Interviewer: The target is a bacterial EndoU nuclease domain-containing protein from Bacillota.

Target sequence: MKGGGHGQDNIDFLRKNDIEVNIEKTYPNGVRAGNVPSHKTPSKRTGTGQSWFPENWTAKDIESAGQQVASLPEFVKAKDGEIIFGEVNRVRVGVIKTNGKIGTIFPDGTKQP

Starting nanobody, numbered sequentially like the target: EVQLVESGGGLVQPGGSLTLSCAASGFTLDGYYVAWYRQAPGKKRELVAGIIGDDSTFYMDSVKGRFTISRDNAKNSVYLQMNSLRAEDTAVYYCATARLPRSTRLDVWGQGTLVTVSS

Predicted structure:
């Protein structure tokens, strides 16, 4: 559902709107970290403050990965606001529980296999 | 050592606004998951809003559209702007952080700041 800011669609949208996107690091599994210099948030303007799933992951892949992590017993037991990590197709995926269900789905920008 | 300190709580009338601050010391908040929780008397602590390392934000349905979370790295702080306050928003508000990349638990909590919404 809300993994759209972390997929290739986000990068494509930004670039189509002439918004600069810099990829500073690509993990071996394809997860990317970088920045968006025009971002309203200072930490995303430089360095590796923004992260995205591998280029070949579609929105459906991201949603499916989130659902796989949400099927873990740890997620079922989790309280709202807790982040549960799991590995899906060799990507370390984080999911935040919100309103009792899957919330934000994002790749771990600081650690990948 | 590592601390979070909340401030900005107080007494406000229904419909009013407050800004809560969550200031970090002993570490830099840039890139960290930070969440606001609240606990009303006799109630369980509940999530309010959060901001993850890439500054994506999320909100519980009860506050969406009224509350805004933001990060100011220059002040090493996270803020919760609370608008259109209601009596049910009365609670002690806590900020907490999960020290990424490995933690699945919020590891650092502040002492809390009281918000009272009353006529």
């Amino acid at each position: 559902m809300k993994g759209g800011g972390h997929g290739q669609d986000n990068i494509d949208f930004l670039r189509k709107n002439d918004i600069e996107v810099n990829i500073e690091k690509t993990y071996p599994n394809g997860v990317r970290a970088g920045n968006v210099p025009s971002h309203k948030t200072p930490s995303k303007r430089t360095g590796t403050g923004q992260s995205w799933f591998p280029e070949n992951w579609t929105a459906k892949d991201i949603e499916s990965a989130g659902q796989q992590v949400a099927s873990l017993p740890e997620f079922v037991k989790a309280k709202d606001g807790e982040i549960i990590f799991g590995e899906v197709n060799r990507v370390r995926v984080g999911v935040i529980k919100t309103n009792g269900k899957i919330g934000t789905i994002f790749p771990d920008g600081t650690k990948q296999p | 050592e590592v601390q979070l300190v909340e401030s900005g709580g107080g007494l406000v009338q229904p419909g009013g606004s407050l800004t809560l601050s969550c200031a970090a010391s002993g570490f830099t908040l840039d890139g960290y998951y930070v969440a606001w929780y609240r606990q009303a008397p006799g109630k369980k602590r509940e999530l309010v809003a959060g901001i993850i390392g890439d500054d994506s934000t999320f909100y519980m349905d009860s506050v969406k559209g009224r509350f805004t979370i933001s990060r100011d790295n220059a002040k090493n702080s996270v803020y919760l702007q609370m608008n259109s306050l209601r009596a049910e928003d009365t609670a002690v508000y806590y900020c907490a952080t999960a020290r990424l990349p490995r933690s699945t638990r919020l590891d650092v909590w502040g002492q809390g700041t009281l918000v009272t919404v009353s006529s």

Designer: Every structure and outcome here is a computed prediction, with no experimental confirmation.

Interviewer: Does T to S at position 104, in the binder's CDR3, reduce affinity?

Designer: No, predicted affinity is about the same, so the starting design remains the baseline. T104 only grazes target E82, I83 and F85, while serine rests against F85. Threonine's extra methyl group seems dispensable.

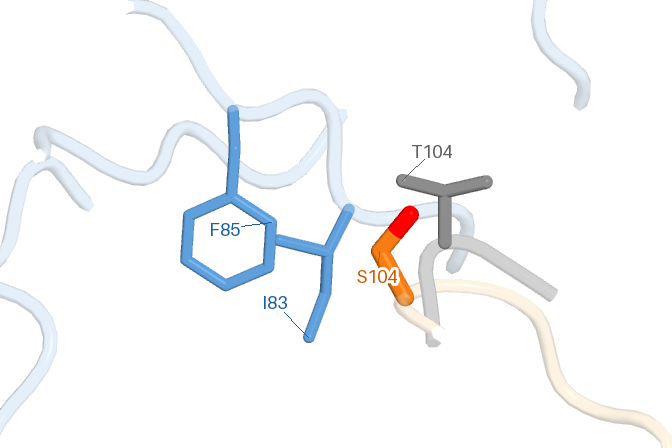
T to S at position 104, with the old side chain gray, the new one orange, and target I83 and F85 blue. Only one of the repeated predictions is pictured each time, with dashes for its possible hydrogen bonds; a bond that most other predictions lack is treated as absent in the text.

Interviewer: Does D to N at position 54, in CDR2, make a weaker binder?

Designer: Yes, a far weaker one in the prediction. D54 hydrogen-bonds to target H6 and lies against H6, K44 and Q50, whereas the mutant cannot be placed reliably. Losing a negative charge beside K44 may be costly in this pose.

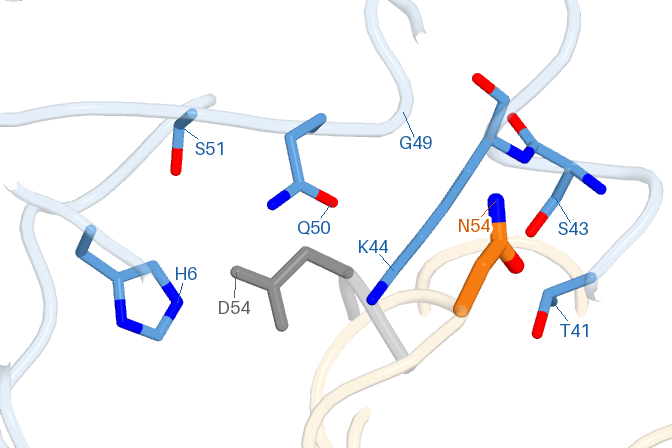
D to N at position 54, overlaid on the earlier pose, near target H6, K44 and Q50.

Interviewer: How does R to S at position 102, in CDR3, alter the interaction?

Designer: The modelled interaction is essentially unaltered, and the change is not kept. Arginine has no stable partner, and serine merely brushes target F85, R92, D108 and T110.

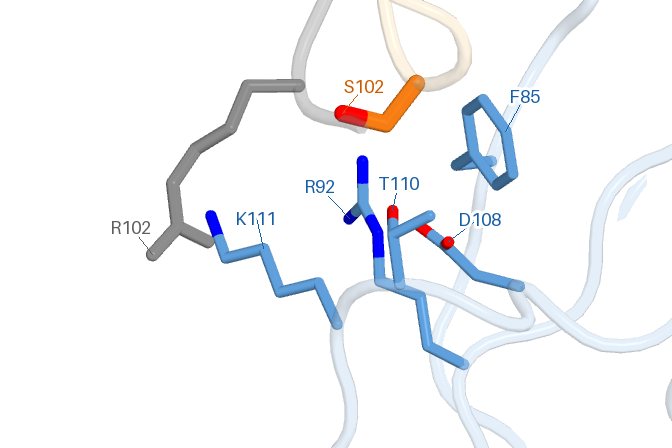
R to S at position 102, near target F85, R92, D108 and T110.

Interviewer: Does binding improve with D to N at position 54, P to H at 101 and R to S at 102 together?

Designer: Yes, predicted binding rises greatly, and this mutant becomes the baseline. The pose shifts: N54 leaves target H6 and K44 to sit against V36, with a backbone hydrogen bond to Q50. In CDR3, P101's backbone bond to target R92 goes, and H101 and S102 make only light contact.

Binder Y33 and I52 now meet target I96, and Y32 meets target G49, while binder D30 and D55 lose their bonds to target S43 and T41. The new pose may explain why N54 is now tolerated, but no single change can take the credit.

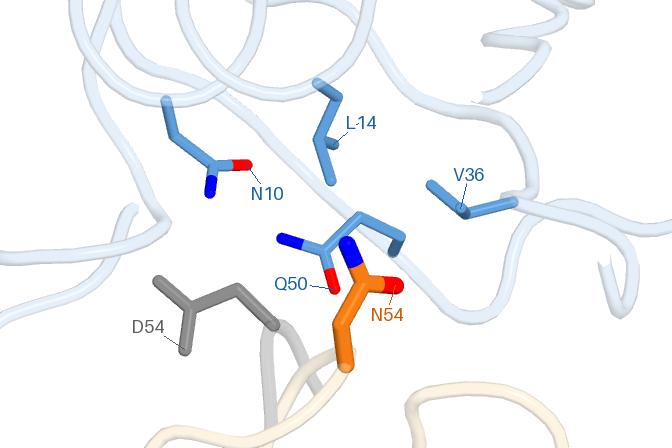
D to N at position 54, with the old binder overlaid on the new pose, near target L14, V36 and Q50.

Interviewer: Is S to N at position 56, in CDR2, a help, a hindrance or neither?

Designer: A large hindrance to predicted binding. S56 hydrogen-bonds to target H6 and the backbone of G4, and with asparagine no dependable pose emerges. A short hydroxyl may fit against this glycine-rich loop where a longer amide cannot.

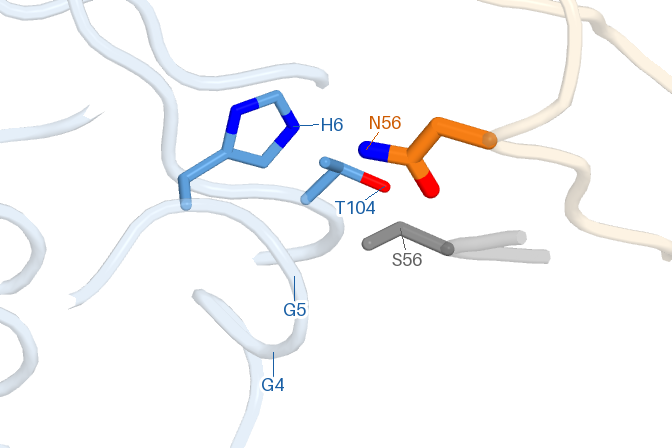
S to N at position 56, near target G4, G5 and H6.

Interviewer: Do Y to T at position 32, I to H at 52 and A to V at 98 reduce affinity?

Designer: Yes, predicted affinity falls sharply. In the baseline, CDR1's Y32 touches target G49, CDR2's I52 nestles against target I96, T104 and F106, and CDR3's A98 skims target I83. Polar histidine may suit I52's largely hydrophobic patch poorly, but the mutant's placement is uncertain and the effects cannot be separated.

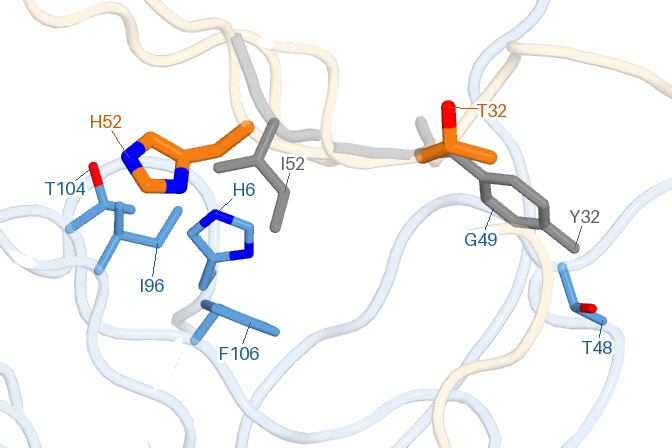
I to H at position 52 and Y to T at 32, overlaid on the earlier pose, near target G49, I96 and F106.

Interviewer: Is the binder weaker with G to K at position 53, in CDR2?

Designer: Yes, it is predicted to be far weaker, with no trustworthy pose. G53 hardly touches target Q50, so lost contacts explain little. Lysine may lack room, or the loop may need glycine's backbone freedom.

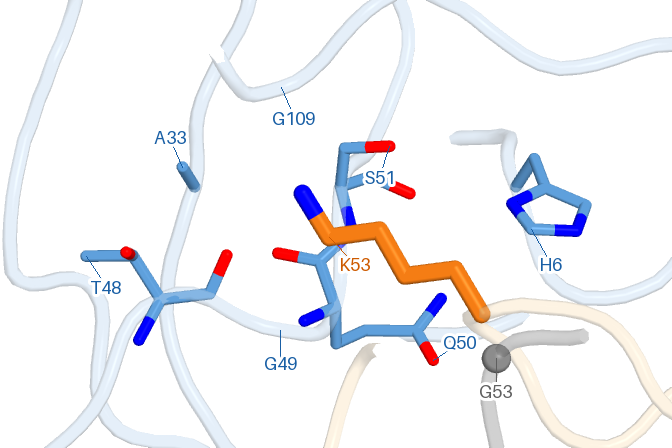
G to K at position 53, overlaid on the earlier pose, near target G49, Q50 and S51.

Interviewer: What does I to S at position 52 do to the interaction?

Designer: The computed interaction is greatly diminished, and the binder's position becomes unclear. Small, polar serine probably cannot replace isoleucine against target I96, T104 and F106. This time the loss traces to position 52 alone.

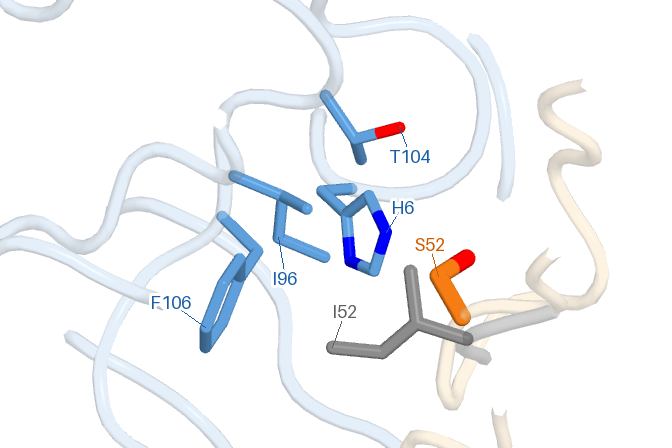
I to S at position 52, overlaid on the earlier pose, near target I96, T104 and F106.

Interviewer: Does G to H at position 53 make it bind better?

Designer: No, predicted binding is much worse, without a convincing pose. Two quite different side chains now fail beside target Q50, which suggests a need for glycine's size or flexibility.

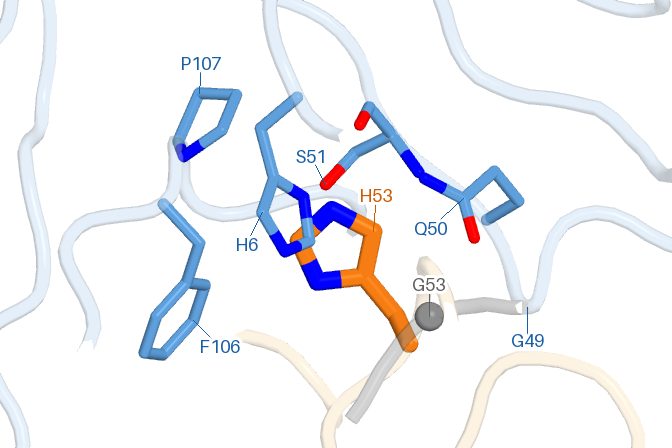
G to H at position 53, overlaid on the earlier pose, near target H6, Q50 and F106.

Interviewer: What is your verdict on D to Q at position 30, Y to Q at 33 and T to W at 104?

Designer: A major hindrance in the prediction, leaving the pose unresolved. In the baseline's CDR1, D30 makes only glancing contacts, but Y33 hydrogen-bonds to the backbone of target G81 and leans on I83 and I96. Binder T104 also meets I83. Removing the ring or crowding that spot with tryptophan could each be responsible.

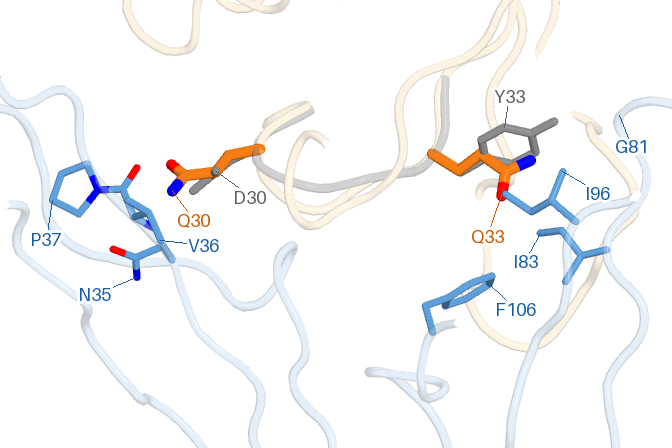
Y to Q at position 33 and D to Q at 30, overlaid on the earlier pose, near target N35, G81, I83 and I96.

Interviewer: Is affinity reduced by D to P at position 30, I to V at 52 and F to Y at 58?

Designer: Yes, expected affinity drops steeply, and there is no reliable complex to inspect. Binder I52 and F58, both in CDR2, share target I96, and F58 also reaches target T98. Trimming one and adding a hydroxyl to the other may spoil a close fit, though proline could also distort CDR1.

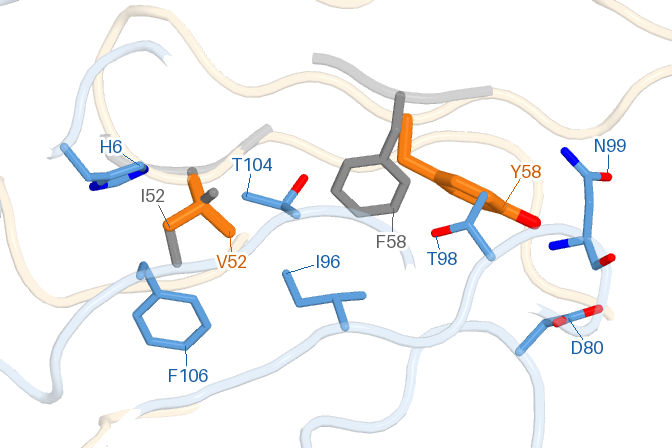
I to V at position 52 and F to Y at 58, overlaid on the earlier pose, near target I96, T98 and F106.

Interviewer: Do Y to M at position 33, I to P at 52 and F to H at 58 weaken the binder?

Designer: Yes, it is modelled as far weaker, with no settled pose. All three original side chains press on target I96, so the changes plausibly dismantle a hydrophobic cluster, although their individual shares are unknown.

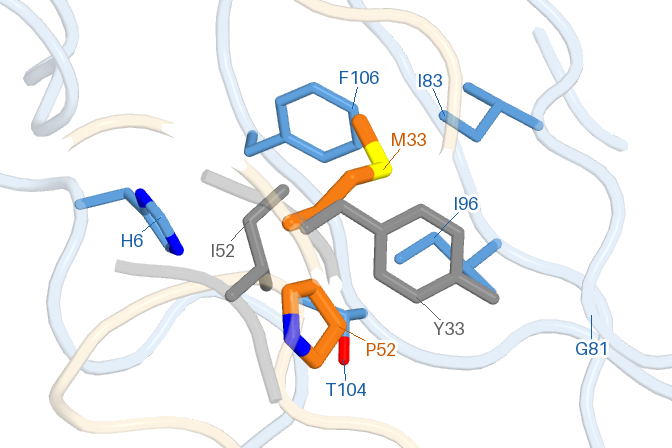
I to P at position 52 and Y to M at 33, overlaid on the earlier pose, near target I83, I96 and F106.

Interviewer: How do N to D at position 54, Y to I at 59 and S to M at 102 alter the interaction?

Designer: The predicted interaction is greatly diminished. In the baseline, N54 contacts target V36 and Q50, the backbone of CDR2's Y59 bonds to target N99, and S102 grazes target R92 and K111. The mutant's pose is doubtful, and the starting design accommodates aspartate at 54, so the contacts identify no culprit.

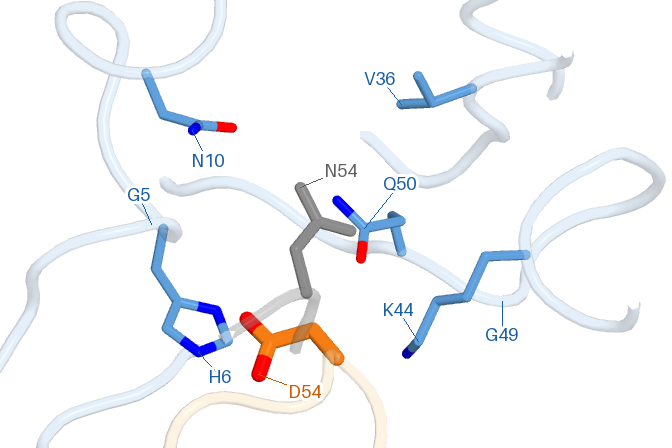
N to D at position 54, near target H6, V36, K44 and Q50.

Interviewer: Is binding better with S to I at position 56, S to D at 102 and L to I at 106?

Designer: No, computed binding is far worse, and the mutant finds no clear placement. Binder S102 and L106, in CDR3, only skim the target. Losing S56's hydrogen bonds to target G4 and H6 is a likelier cause, consistent with the asparagine mutant, but it is not isolated here.

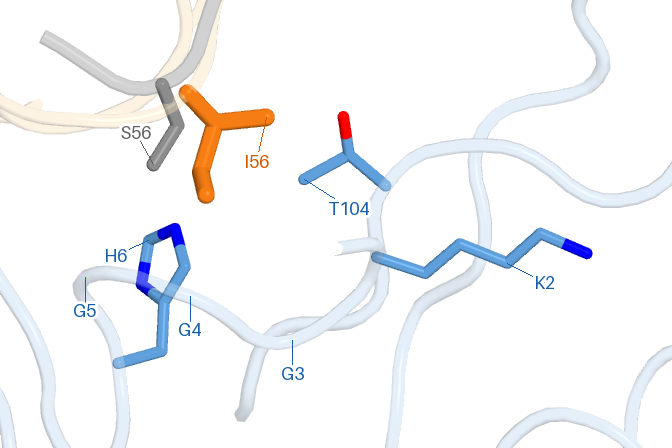
S to I at position 56, overlaid on the earlier pose, near target G4, G5 and H6.

Interviewer: Do Y to G at position 32, Y to F at 59 and S to Y at 102 help or hinder?

Designer: Neither, really: predicted binding is similar, and the baseline stays. G32 gives up the contact with target G49, F59 keeps the backbone bond to target N99, and Y102 settles against target T110. Y32's ring and Y59's hydroxyl look dispensable, unless gains and losses cancel.

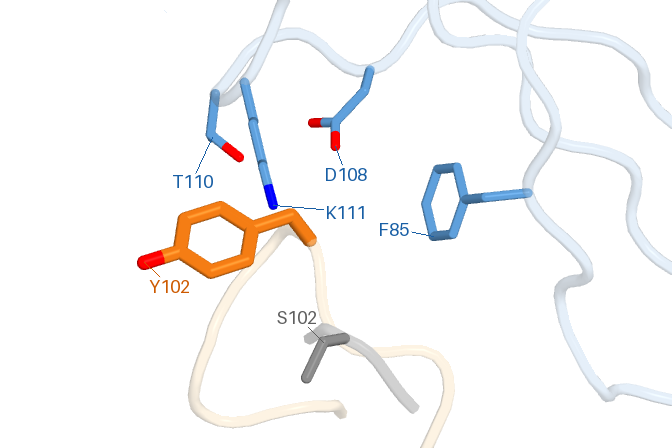
S to Y at position 102, with the old binder overlaid on the new pose, near target F85, T110 and K111.

Interviewer: Does N to Y at position 54 make a weaker binder?

Designer: Not weaker; it is predicted to be stronger, and it becomes the baseline. Tyrosine keeps asparagine's contact with target V36 and its backbone bond to Q50, and adds packing against L14 and Q50. The larger ring probably covers this partly hydrophobic surface better.

Elsewhere, binder Y33 gains packing against target G81, and S102 a backbone bond to target R92. Binder I52 loses its contact with target T104, and S56 its bond to target G4.

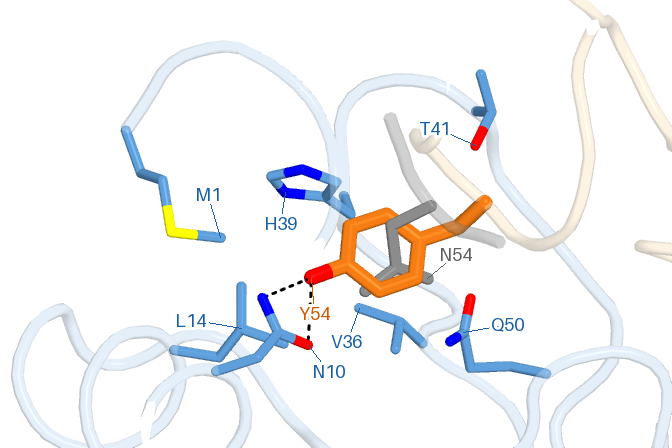
N to Y at position 54, near target L14, V36 and Q50.

Interviewer: How does Y to I at position 33 affect the interaction?

Designer: The modelled interaction is diminished. Isoleucine still lies against target I83 and I96 but loses both the hydrogen bond and the packing at G81. Binder D30 and Y32 also lose contacts with target T48 and G49. Hydrophobic bulk apparently does only part of tyrosine's job.

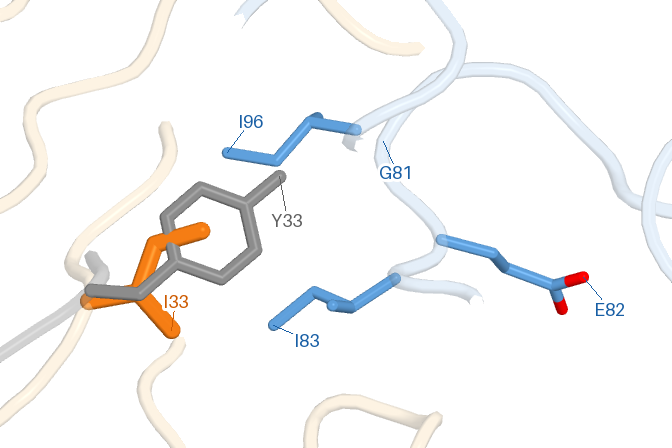
Y to I at position 33, near target G81, I83 and I96.

Interviewer: Does S to R at position 102 improve binding?

Designer: No, predicted binding stays about the same, so serine remains. S102 hydrogen-bonds to target R92, D108 and T110 and touches K111, while arginine just brushes target F85. The contacts do not explain why giving up those bonds costs so little.

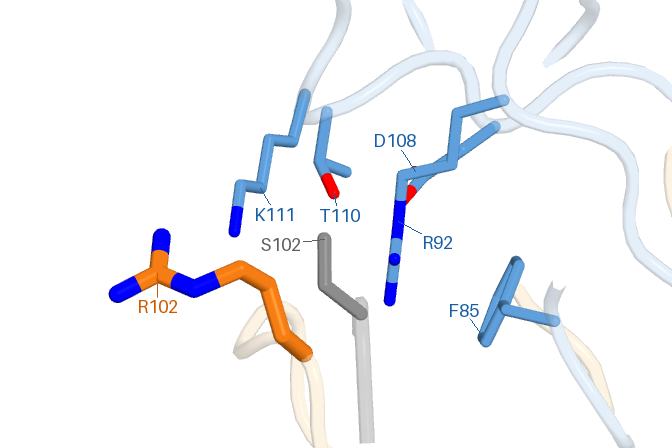
S to R at position 102, near target F85, R92, D108 and T110.

Interviewer: And your verdict on Y to H at position 54, D to Q at 55 and Y to E at 59?

Designer: A large hindrance to predicted binding. H54 keeps the backbone bond to target Q50 and adds a bond to V36's backbone, but its packing moves from L14 and V36 to N35 and G49. Binder Q55 takes over L14 and V36, whereas D55 only grazes the target's N-terminus.

E59 loses the backbone bond to target N99, as does framework D61, and binder M60 parts from target D80. Either a more polar cover for L14 and V36 or the loosening around N99 could account for the drop.

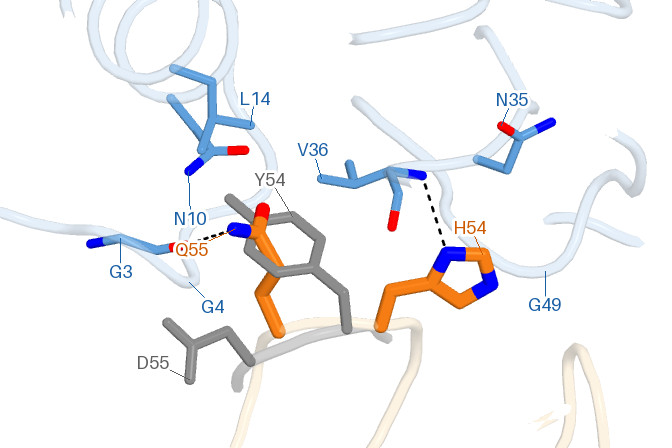
Y to H at position 54 and D to Q at 55, near target L14, N35, V36 and G49.

Interviewer: Which design comes out best overall?

Designer: The one carrying D to Y at position 54, P to H at 101 and R to S at 102. It is predicted to bind far better than the start, with a confidently modelled interface.

Final sequence: EVQLVESGGGLVQPGGSLTLSCAASGFTLDGYYVAWYRQAPGKKRELVAGIIGYDSTFYMDSVKGRFTISRDNAKNSVYLQMNSLRAEDTAVYYCATARLHSSTRLDVWGQGTLVTVSS

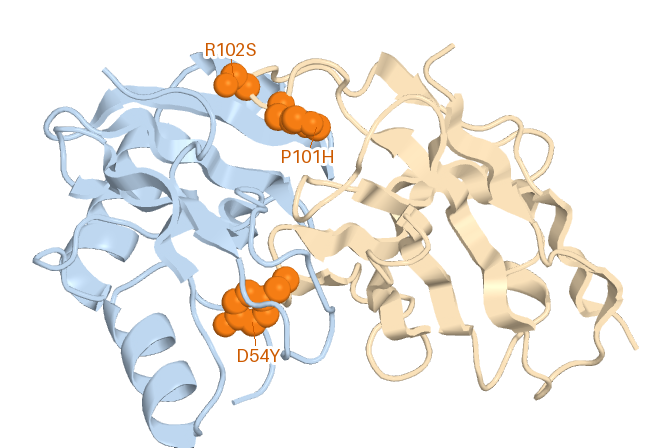
The whole final complex, with the target pale blue, the binder pale orange and side chains that differ from the start as orange spheres.

Interviewer: What does this target want from a binder?

Designer: The predictions favor hydrophobic cover for the target's strand residues I83, I96 and F106, supplied by binder Y33, I52 and F58. Single changes support isoleucine at 52 and tyrosine at 33, which also bonds to the backbone of target G81. The case for F58 rests on contacts and combined changes. In the shifted pose, tyrosine is preferred at 54, spanning target L14, V36 and Q50, with glycine at 53 and a small serine at 56.

They also favor keeping the contacts that binder Y37, L47 and residues 59 to 61 make around target D80, G81 and N99, though none of those positions is changed alone. Binder position 102 is permissive, and 104 accepts serine in the starting design.

The predictions argue against bulk at 53, a larger side chain at 56, a polar residue at 52 and removing tyrosine at 33. They also caution against judging a change outside its context, since asparagine at 54 is strongly disfavored alone yet belongs to a strongly favored combination.